Biochemist: The target is serine/threonine-protein phosphatase 5 from flowering plants (Mesangiospermae), possibly just one domain of it, and the binder is a nanobody.

The target sequence is: MGDSSNSNVQKAEELKLRANDAFKANKFSQAVELYDQAIDLNGSNAVYWANRAFAHTKLEEYGSAVQDATKAIEIDPKYSKGYYRRGAAYLAMGKFKEALKDFQQVSGL

The starting nanobody is: DVQLQESGGGLVQAGGSLRLSCAASGSTSGIHAMGWWRQAPGKEREFVARIYSNGRISLADSVKGRFTISIDSAENTLALQMNRLKPEDTAVYYCFATLGQTYWGQGTQVTVSS

A model of the two together, with the target as the first chain:
């Protein structure tokens, strides 16, 4: 396994697609487990973190959602879905100022 | 960069126990998660166990109740305690650490004979 990065990247993408299918079937805990595995194999992909944040939001695990969306933003500060996912989690927590700032980032850049 | 060094692999009879260790060195601040994946000959790599920096633990269904993952904070080592080993646990076990980019060890062979 080691540093077979191309194979790991392909496997990570396959796991993300399976996680998306679980998400669409409202199996959010299963989706989180599959996004977990995608991130293990390719932790530098902001999409995986943002998708896991959304799955955490569906599970009402808003702290975890904020952490994951924040990581997506750290990896790619121009990835607008990172801000959208963090804003949505903040909104569900009643943190309206924080949500507004994140939603403004989505529209402003 | 993070360097990971596994130890503790070997040959063991079915029903036995083995303890794997993974020492992390280098730029280890900011590690989000550490854990283990495994790959048996001719099979896809398989998630085994993960521990997050906040202490949350995930285990693959196939190892729940038999494997335990922990961090020895005094030694900065990750451990995987493997009990009631089965021949299907035979694989190369790879330690990993994630800081965004994922770092892997070289792997340690675990062989479980019947």
């Amino acid at each position: 396994m080691g540093d077979s990065s191309n194979s790991n990247v392909q496997k990570a993408e396959e796991l993300k697609l399976r996680a998306n299918d679980a998400f669409k079937a409202n199996k959010f805990s299963q989706a989180v487990e599959l996004y977990d595995q995608a991130i293990d194999l390719n932790g530098s992909n902001a999409v995986y973190w943002a998708n896991r944040a959304f799955a955490h939001t569906k599970l009402e695990e808003y702290g975890s959602a904020v952490q994951d969306a924040t990581k997506a933003i750290e990896i790619d500060p121009k990835y607008s879905k990172g801000y959208y996912r963090r804003g949505a989690a903040y909104l569900a927590m009643g943190k309206f100022k924080e949500a507004l700032k994140d939603f403004q980032q989505v529209s402003g850049l | 960069d993070v360097q990971l060094q596994e130890s503790g692999g070997g040959l063991v009879q079915a029903g036995g126990s083995l303890r794997l260790s993974c020492a992390a060195s280098g730029s280890t601040s900011g590690i989000h998660a550490m854990g283990w994946w495994r790959q048996a000959p001719g099979k896809e790599r398989e998630f085994v166990a993960r521990i997050y920096s906040n202490g949350r633990i995930s285990l693959a269904d196939s190892v729940k109740g038999r494997f335990t993952i922990s961090i020895d904070s005094a030694e900065n080592t990750l451990a995987l305690q493997m009990n009631r080993l089965k021949p299907e646990d035979t694989a190369v076990y790879y330690c990993f650490a994630t800081l965004g980019q994922t770092y892997w060890g070289q792997g340690t062979q675990v062989t479980v004979s019947s």

What kind of site are we looking at?

Structural biologist: A mostly helical surface, with an acidic stretch at target E33, D36 and D40, a loop around G43 and S44, and a mix of side chains including W49, R52, H56, K71 and I75. Numbering runs sequentially along each chain, with no antibody scheme. All the structures and binding effects are computed rather than measured, so they may be mistaken.

Biochemist: The starting nanobody is our parent sequence. What does R50S, in CDR2, do?

Structural biologist: It is predicted to be very harmful. Binder R50 lies against target D36 and forms salt bridges with both D36 and D40. Serine is short and neutral, so it presumably cannot replace those links, and the variant has no reliable docking arrangement. R50 stays.

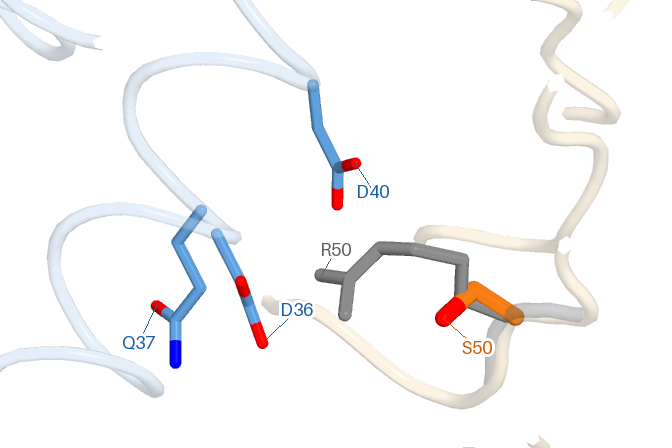
Binder R50S is overlaid on the parent pose, with the old side chain gray, the new one orange, and target D36, Q37 and D40 blue. These views use one predicted model apiece and draw its polar contacts as dashes; some don't hold up in repeat predictions, and the text doesn't count them.

Biochemist: How about G100T, in CDR3?

Structural biologist: Computed binding goes up. The glycine makes a backbone-to-backbone hydrogen bond with target S44, whereas threonine rests against target I75. Binder T98 also gains contact with target W49, while binder W37 loses target M1 and binder R45 loses its hydrogen bond to target S7. The loop may simply sit better without a flexible glycine. T100 joins the parent sequence.

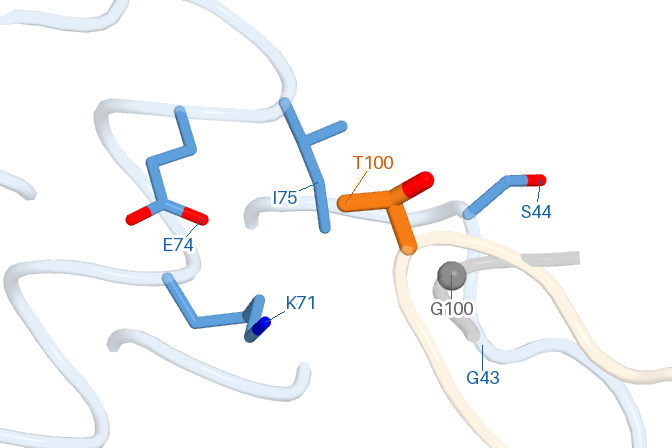
Binder G100T is shown with target G43, S44, K71, E74 and I75.

Biochemist: What happens with R50H?

Structural biologist: That mutation is expected to hurt badly. No dependable pose emerges to compare with arginine's bridges to target D36 and D40. Histidine is shorter and mostly uncharged at neutral pH, which probably makes it a poor partner for two carboxylates. The parent sequence is unchanged.

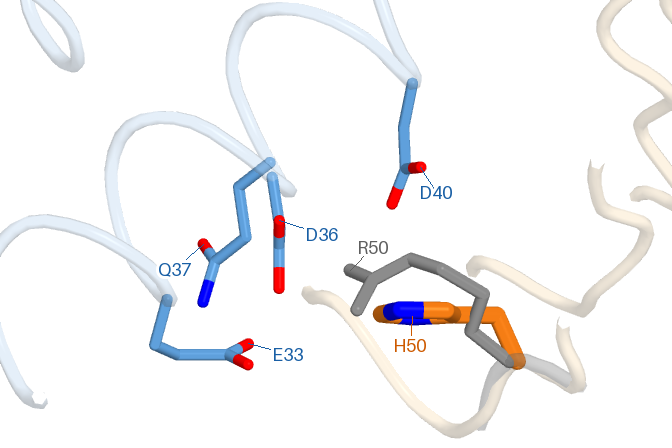
Binder R50H is overlaid on the parent pose beside target E33, D36, Q37 and D40.

Biochemist: And lysine at the same position, R50K?

Structural biologist: The modelled interaction gets much weaker. Lysine still bridges target D36 and D40, but its packing moves from D36 to D40, and its charge sits near the positive target R52. Binder T100 also loses target I75. I infer that charge alone is insufficient, and that arginine's broad, flat guanidinium group offers hydrogen-bond geometry that a single amino group cannot. We keep arginine.

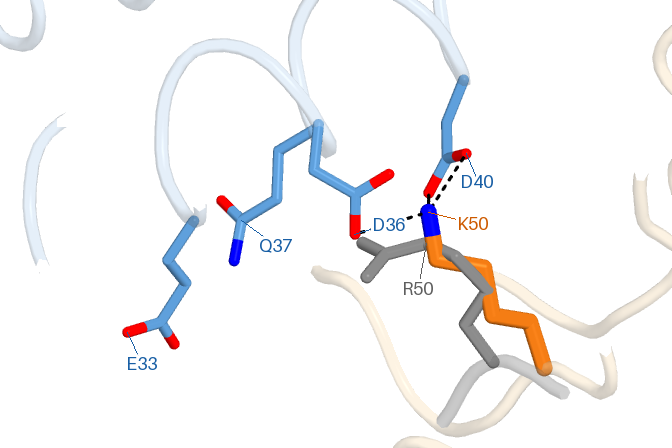
Binder R50K is shown with target E33, D36, Q37 and D40.

Biochemist: This round combines H32N in CDR1 with L99E and T100G in CDR3. What is the result?

Structural biologist: Computed binding goes down. In the parent sequence, H32 lies against target W49 and hydrogen-bonds to target R52, but N32 only grazes W49 and K71. Binder E99 makes a backbone hydrogen bond to target K71, where leucine has little contact. G100 trades target I75 for the earlier S44 bond, and binder T98 loses target W49. No single mutation can be blamed, and none is kept.

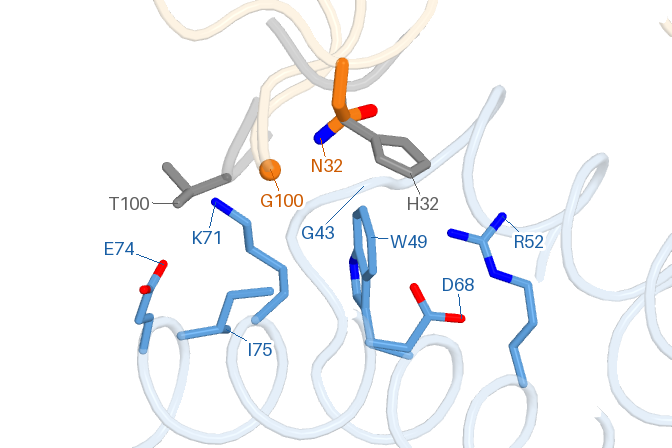
Binder T100G and H32N are shown with target G43, W49, R52, K71 and I75.

Biochemist: What about Q101L, also in CDR3?

Structural biologist: It is predicted to be strongly harmful. Glutamine only brushes target G43 and S44, and leucine only brushes S44. Binder T100 does lose its contact with target I75, but these small changes don't explain so large an effect. Q101 remains.

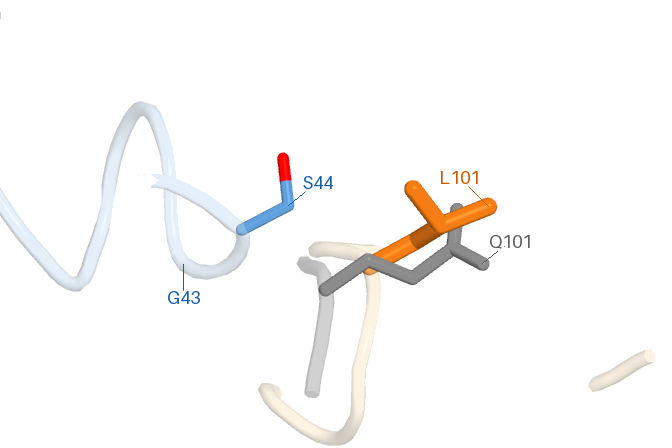
Binder Q101L is shown with target G43 and S44.

Biochemist: Back in CDR2, what does S58Y do?

Structural biologist: It is predicted to be harmless, with no clear gain. Neither side chain holds a consistent contact with the target, which may be why the larger ring is tolerated. Binder Y52 picks up a hydrogen bond to target R52, but the parent sequence keeps S58.

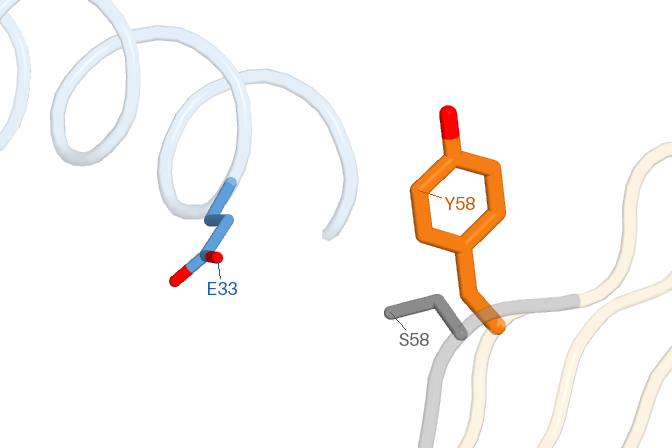
Binder S58Y is shown with target E33.

Biochemist: Suppose R50K and Y52D in CDR2 come together with F96Y in CDR3?

Structural biologist: Computed binding falls steeply. In the parent sequence, R50 bridges target D36 and D40, Y52 hydrogen-bonds to D36, and F96 presses against D40. The variant cannot be placed with confidence. R50K is already costly alone, and an aspartate near target D36 may add repulsion, though this round cannot separate the effects. All three are dropped.

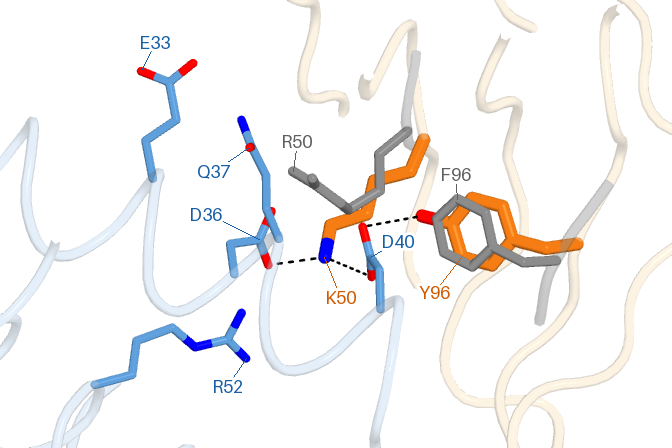
Binder R50K and F96Y are shown with target E33, D36, Q37, D40 and R52.

Biochemist: And Y52R on its own?

Structural biologist: This one is expected to help. Tyrosine's hydrogen bond to target D36 gives way to salt bridges with target D36 and D68, plus a hydrogen bond to target H56. Binder R56 also gains a salt bridge with target E61. The new arginine is close to the target's own R52, but reaching the surrounding acids seems to outweigh that repulsion. Y52R enters the parent sequence.

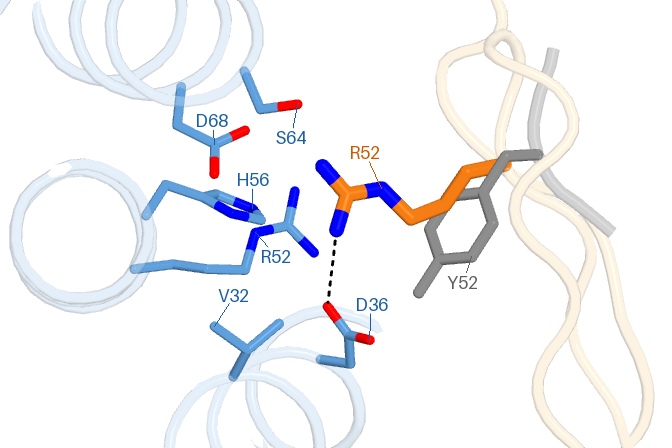
Binder Y52R is shown with target D36, R52, H56 and D68.

Biochemist: What comes of combining R50W, R52G and T100D?

Structural biologist: The modelled interaction becomes far weaker. Both binder arginines that pair with target D36 are gone, as is the threonine next to target I75, and no trustworthy pose remains. Removing two positive charges and adding a negative one probably suits this acidic site poorly. The parent sequence stands.

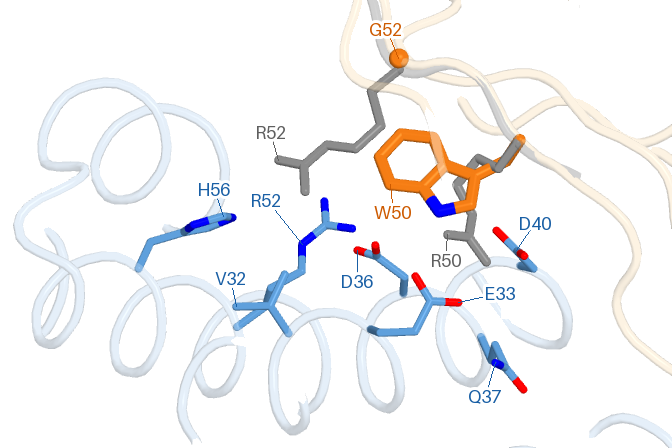
Binder R50W and R52G are overlaid on the parent pose near target E33, D36, D40, R52 and H56.

Biochemist: How does T100Y fare?

Structural biologist: Computed binding stays about level. Tyrosine gives up threonine's contact with target I75 and only skims target G43, S44 and K71. That suggests the I75 contact is dispensable, and may not be the whole reason threonine is favored over glycine. We stay with T100.

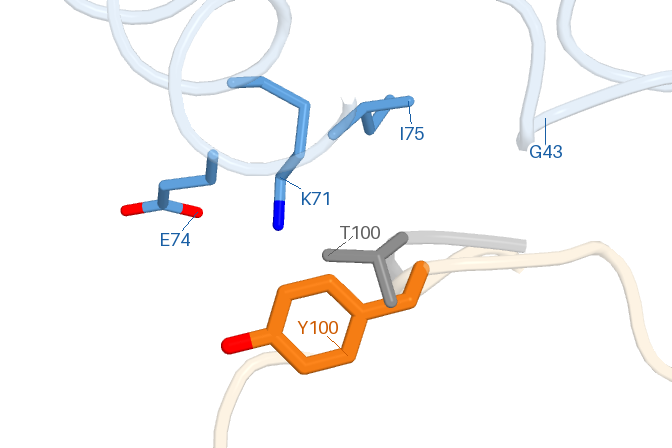
Binder T100Y is shown with target G43, K71, E74 and I75.

Biochemist: What does R50K do now that binder position 52 is arginine?

Structural biologist: It is again expected to hurt a great deal. Here R50 bridges target E33, D36 and D40, while lysine reaches only D36 and D40 and no longer packs against D36. Binder R52 loses its links to target H56 and D68, binder H32 loses its hydrogen bond to target R52, and binder E44 comes near the like-charged target E14. R50 seems to help position the wider interface, and it is retained.

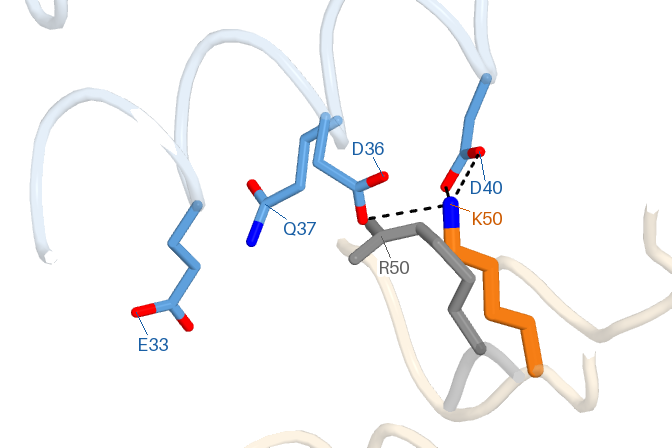
Binder R50K is shown beside target E33, D36, Q37 and D40.

Biochemist: Take G30S in CDR1 with R50T and T100P. What then?

Structural biologist: Together they are predicted to be severely harmful. Binder G30 has only a glancing contact with target K71, but the other mutations remove the arginine that spans the acidic stretch and the threonine beside target I75. The variant's placement is uncertain. Losing R50 could be enough, although proline might also distort CDR3. None is carried forward.

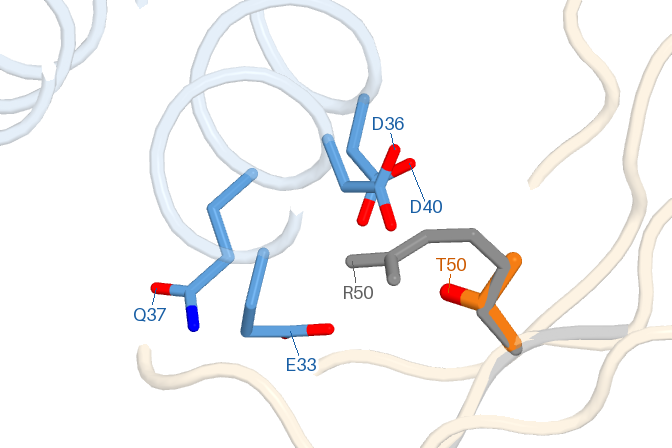
Binder R50T is overlaid on the parent pose near target E33, D36, Q37 and D40.

Biochemist: And R50Y, R52A and T100R together?

Structural biologist: Computed binding drops sharply. Tyrosine and alanine cannot form the parent's salt bridges to target E33, D36, D40 and D68, and no convincing pose appears. An arginine in CDR3 apparently does not make up for those lost from CDR2, so the location of the charge probably matters. The parent sequence holds.

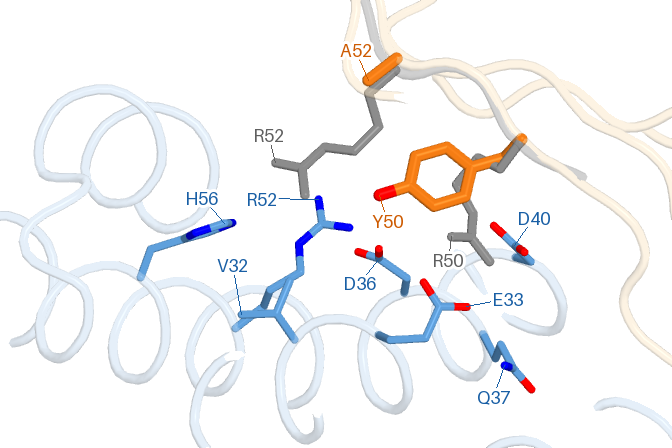
Binder R50Y and R52A are overlaid on the parent pose near target E33, D36, D40, R52 and H56.

Biochemist: What about H32N and L99E with N54D, in CDR2?

Structural biologist: The modelled interaction gets stronger. N32 preserves histidine's contacts with target W49 and R52. D54 hydrogen-bonds to target S64, which asparagine hardly reaches. E99 turns leucine's faint contact with target K71 into a salt bridge, despite lying near target E74. The backbone of binder G30 also bonds to K71, while binder R52 loses target D68.

All three join the parent sequence. H32N and L99E also belong to the earlier unfavorable combination, which has G100, Y52 and N54, so context probably matters and no one mutation earns the credit.

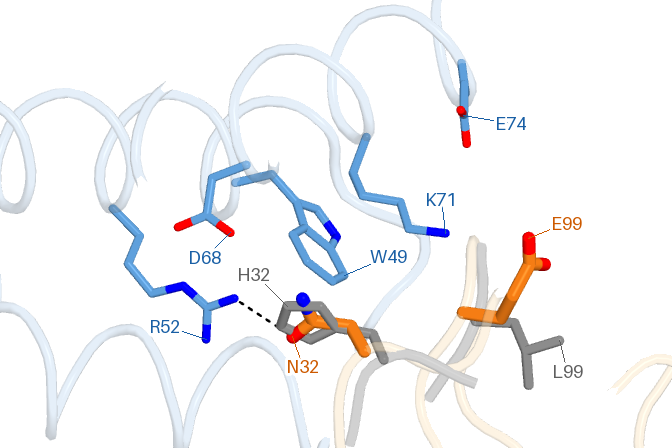
Binder H32N and L99E are shown with target W49, R52, D68, K71 and E74.

Biochemist: What does the binder mutation R52N do?

Structural biologist: It is predicted to be highly harmful. The arginine bridges target D36 and hydrogen-bonds to target H56, and with asparagine there is no reliable pose. A short, neutral amide probably lacks both the reach and the charge for that job. Arginine stays.

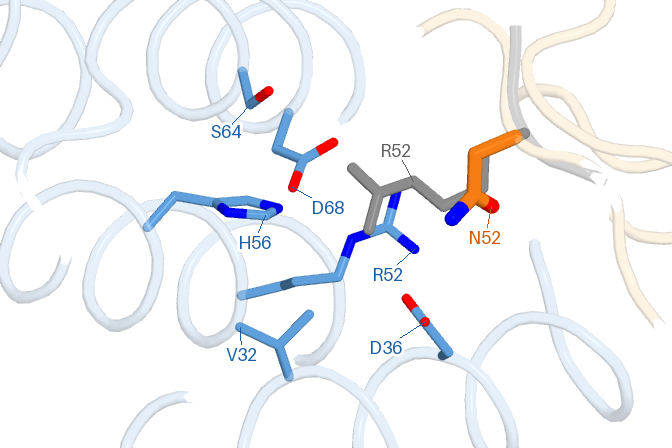
Binder R52N is overlaid on the parent pose near target D36, R52, H56, S64 and D68.

Biochemist: And R52Y, which restores the starting residue?

Structural biologist: Computed binding goes down a long way. Tyrosine hydrogen-bonds to target D36, without the salt bridge or the bond to target H56, and the pose shifts. Binder R50 loses its bridge to target E33 and its packing against D40, and binder D54 loses target S64. Those contacts appear to depend on the arginine, so we keep it.

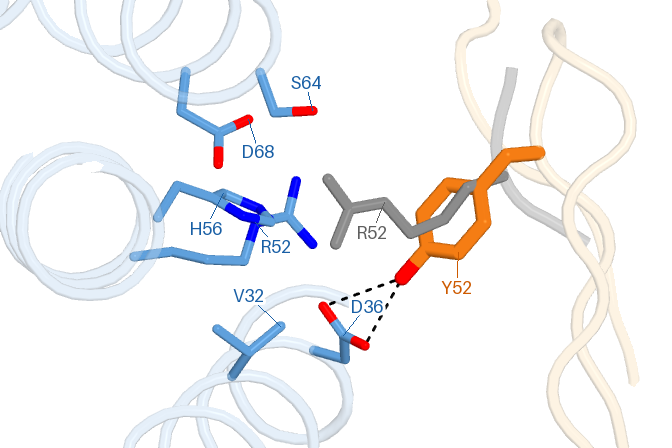
Binder R52Y is shown with target D36, R52, H56, S64 and D68.

Biochemist: Which design comes out best overall?

Structural biologist: The one carrying H32N, Y52R, N54D, L99E and G100T. Its predicted binding is far better than the starting nanobody's, and its interface is modelled with confidence.

Its sequence is: DVQLQESGGGLVQAGGSLRLSCAASGSTSGINAMGWWRQAPGKEREFVARIRSDGRISLADSVKGRFTISIDSAENTLALQMNRLKPEDTAVYYCFATETQTYWGQGTQVTVSS

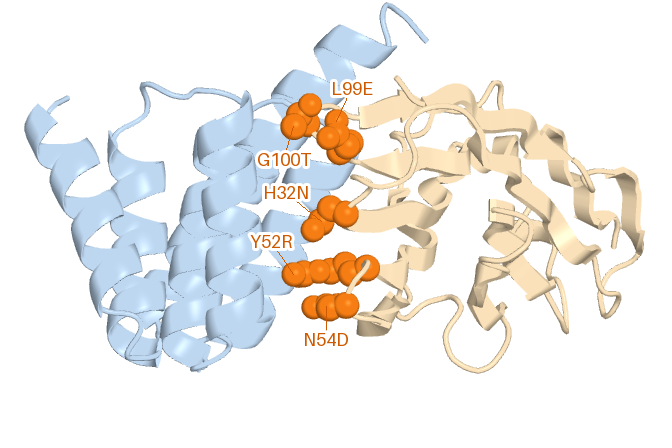
The whole final complex is shown with the target pale blue, the binder pale orange, and side chains that differ from the start as orange spheres.

Biochemist: So what does this target want from a binder?

Structural biologist: Above all, the predictions favor two arginines in CDR2: binder R50 across target E33, D36 and D40, and binder R52 reaching target D36 and H56. Around them they favor, as a group, binder N32 against target W49 and R52, D54 by target S64, and E99 by target K71. Binder position 100 does better with threonine than glycine and tolerates tyrosine, as does position 58.

In the model, binder W37, F47, F96 and W104 also provide aromatic packing around target Q37, D40 and L41, and binder T102 bonds to the target backbone, though no round isolates their contributions. The predictions argue against replacing either arginine, even with lysine at position 50, and against leucine at binder position 101, however small that residue's contact looks.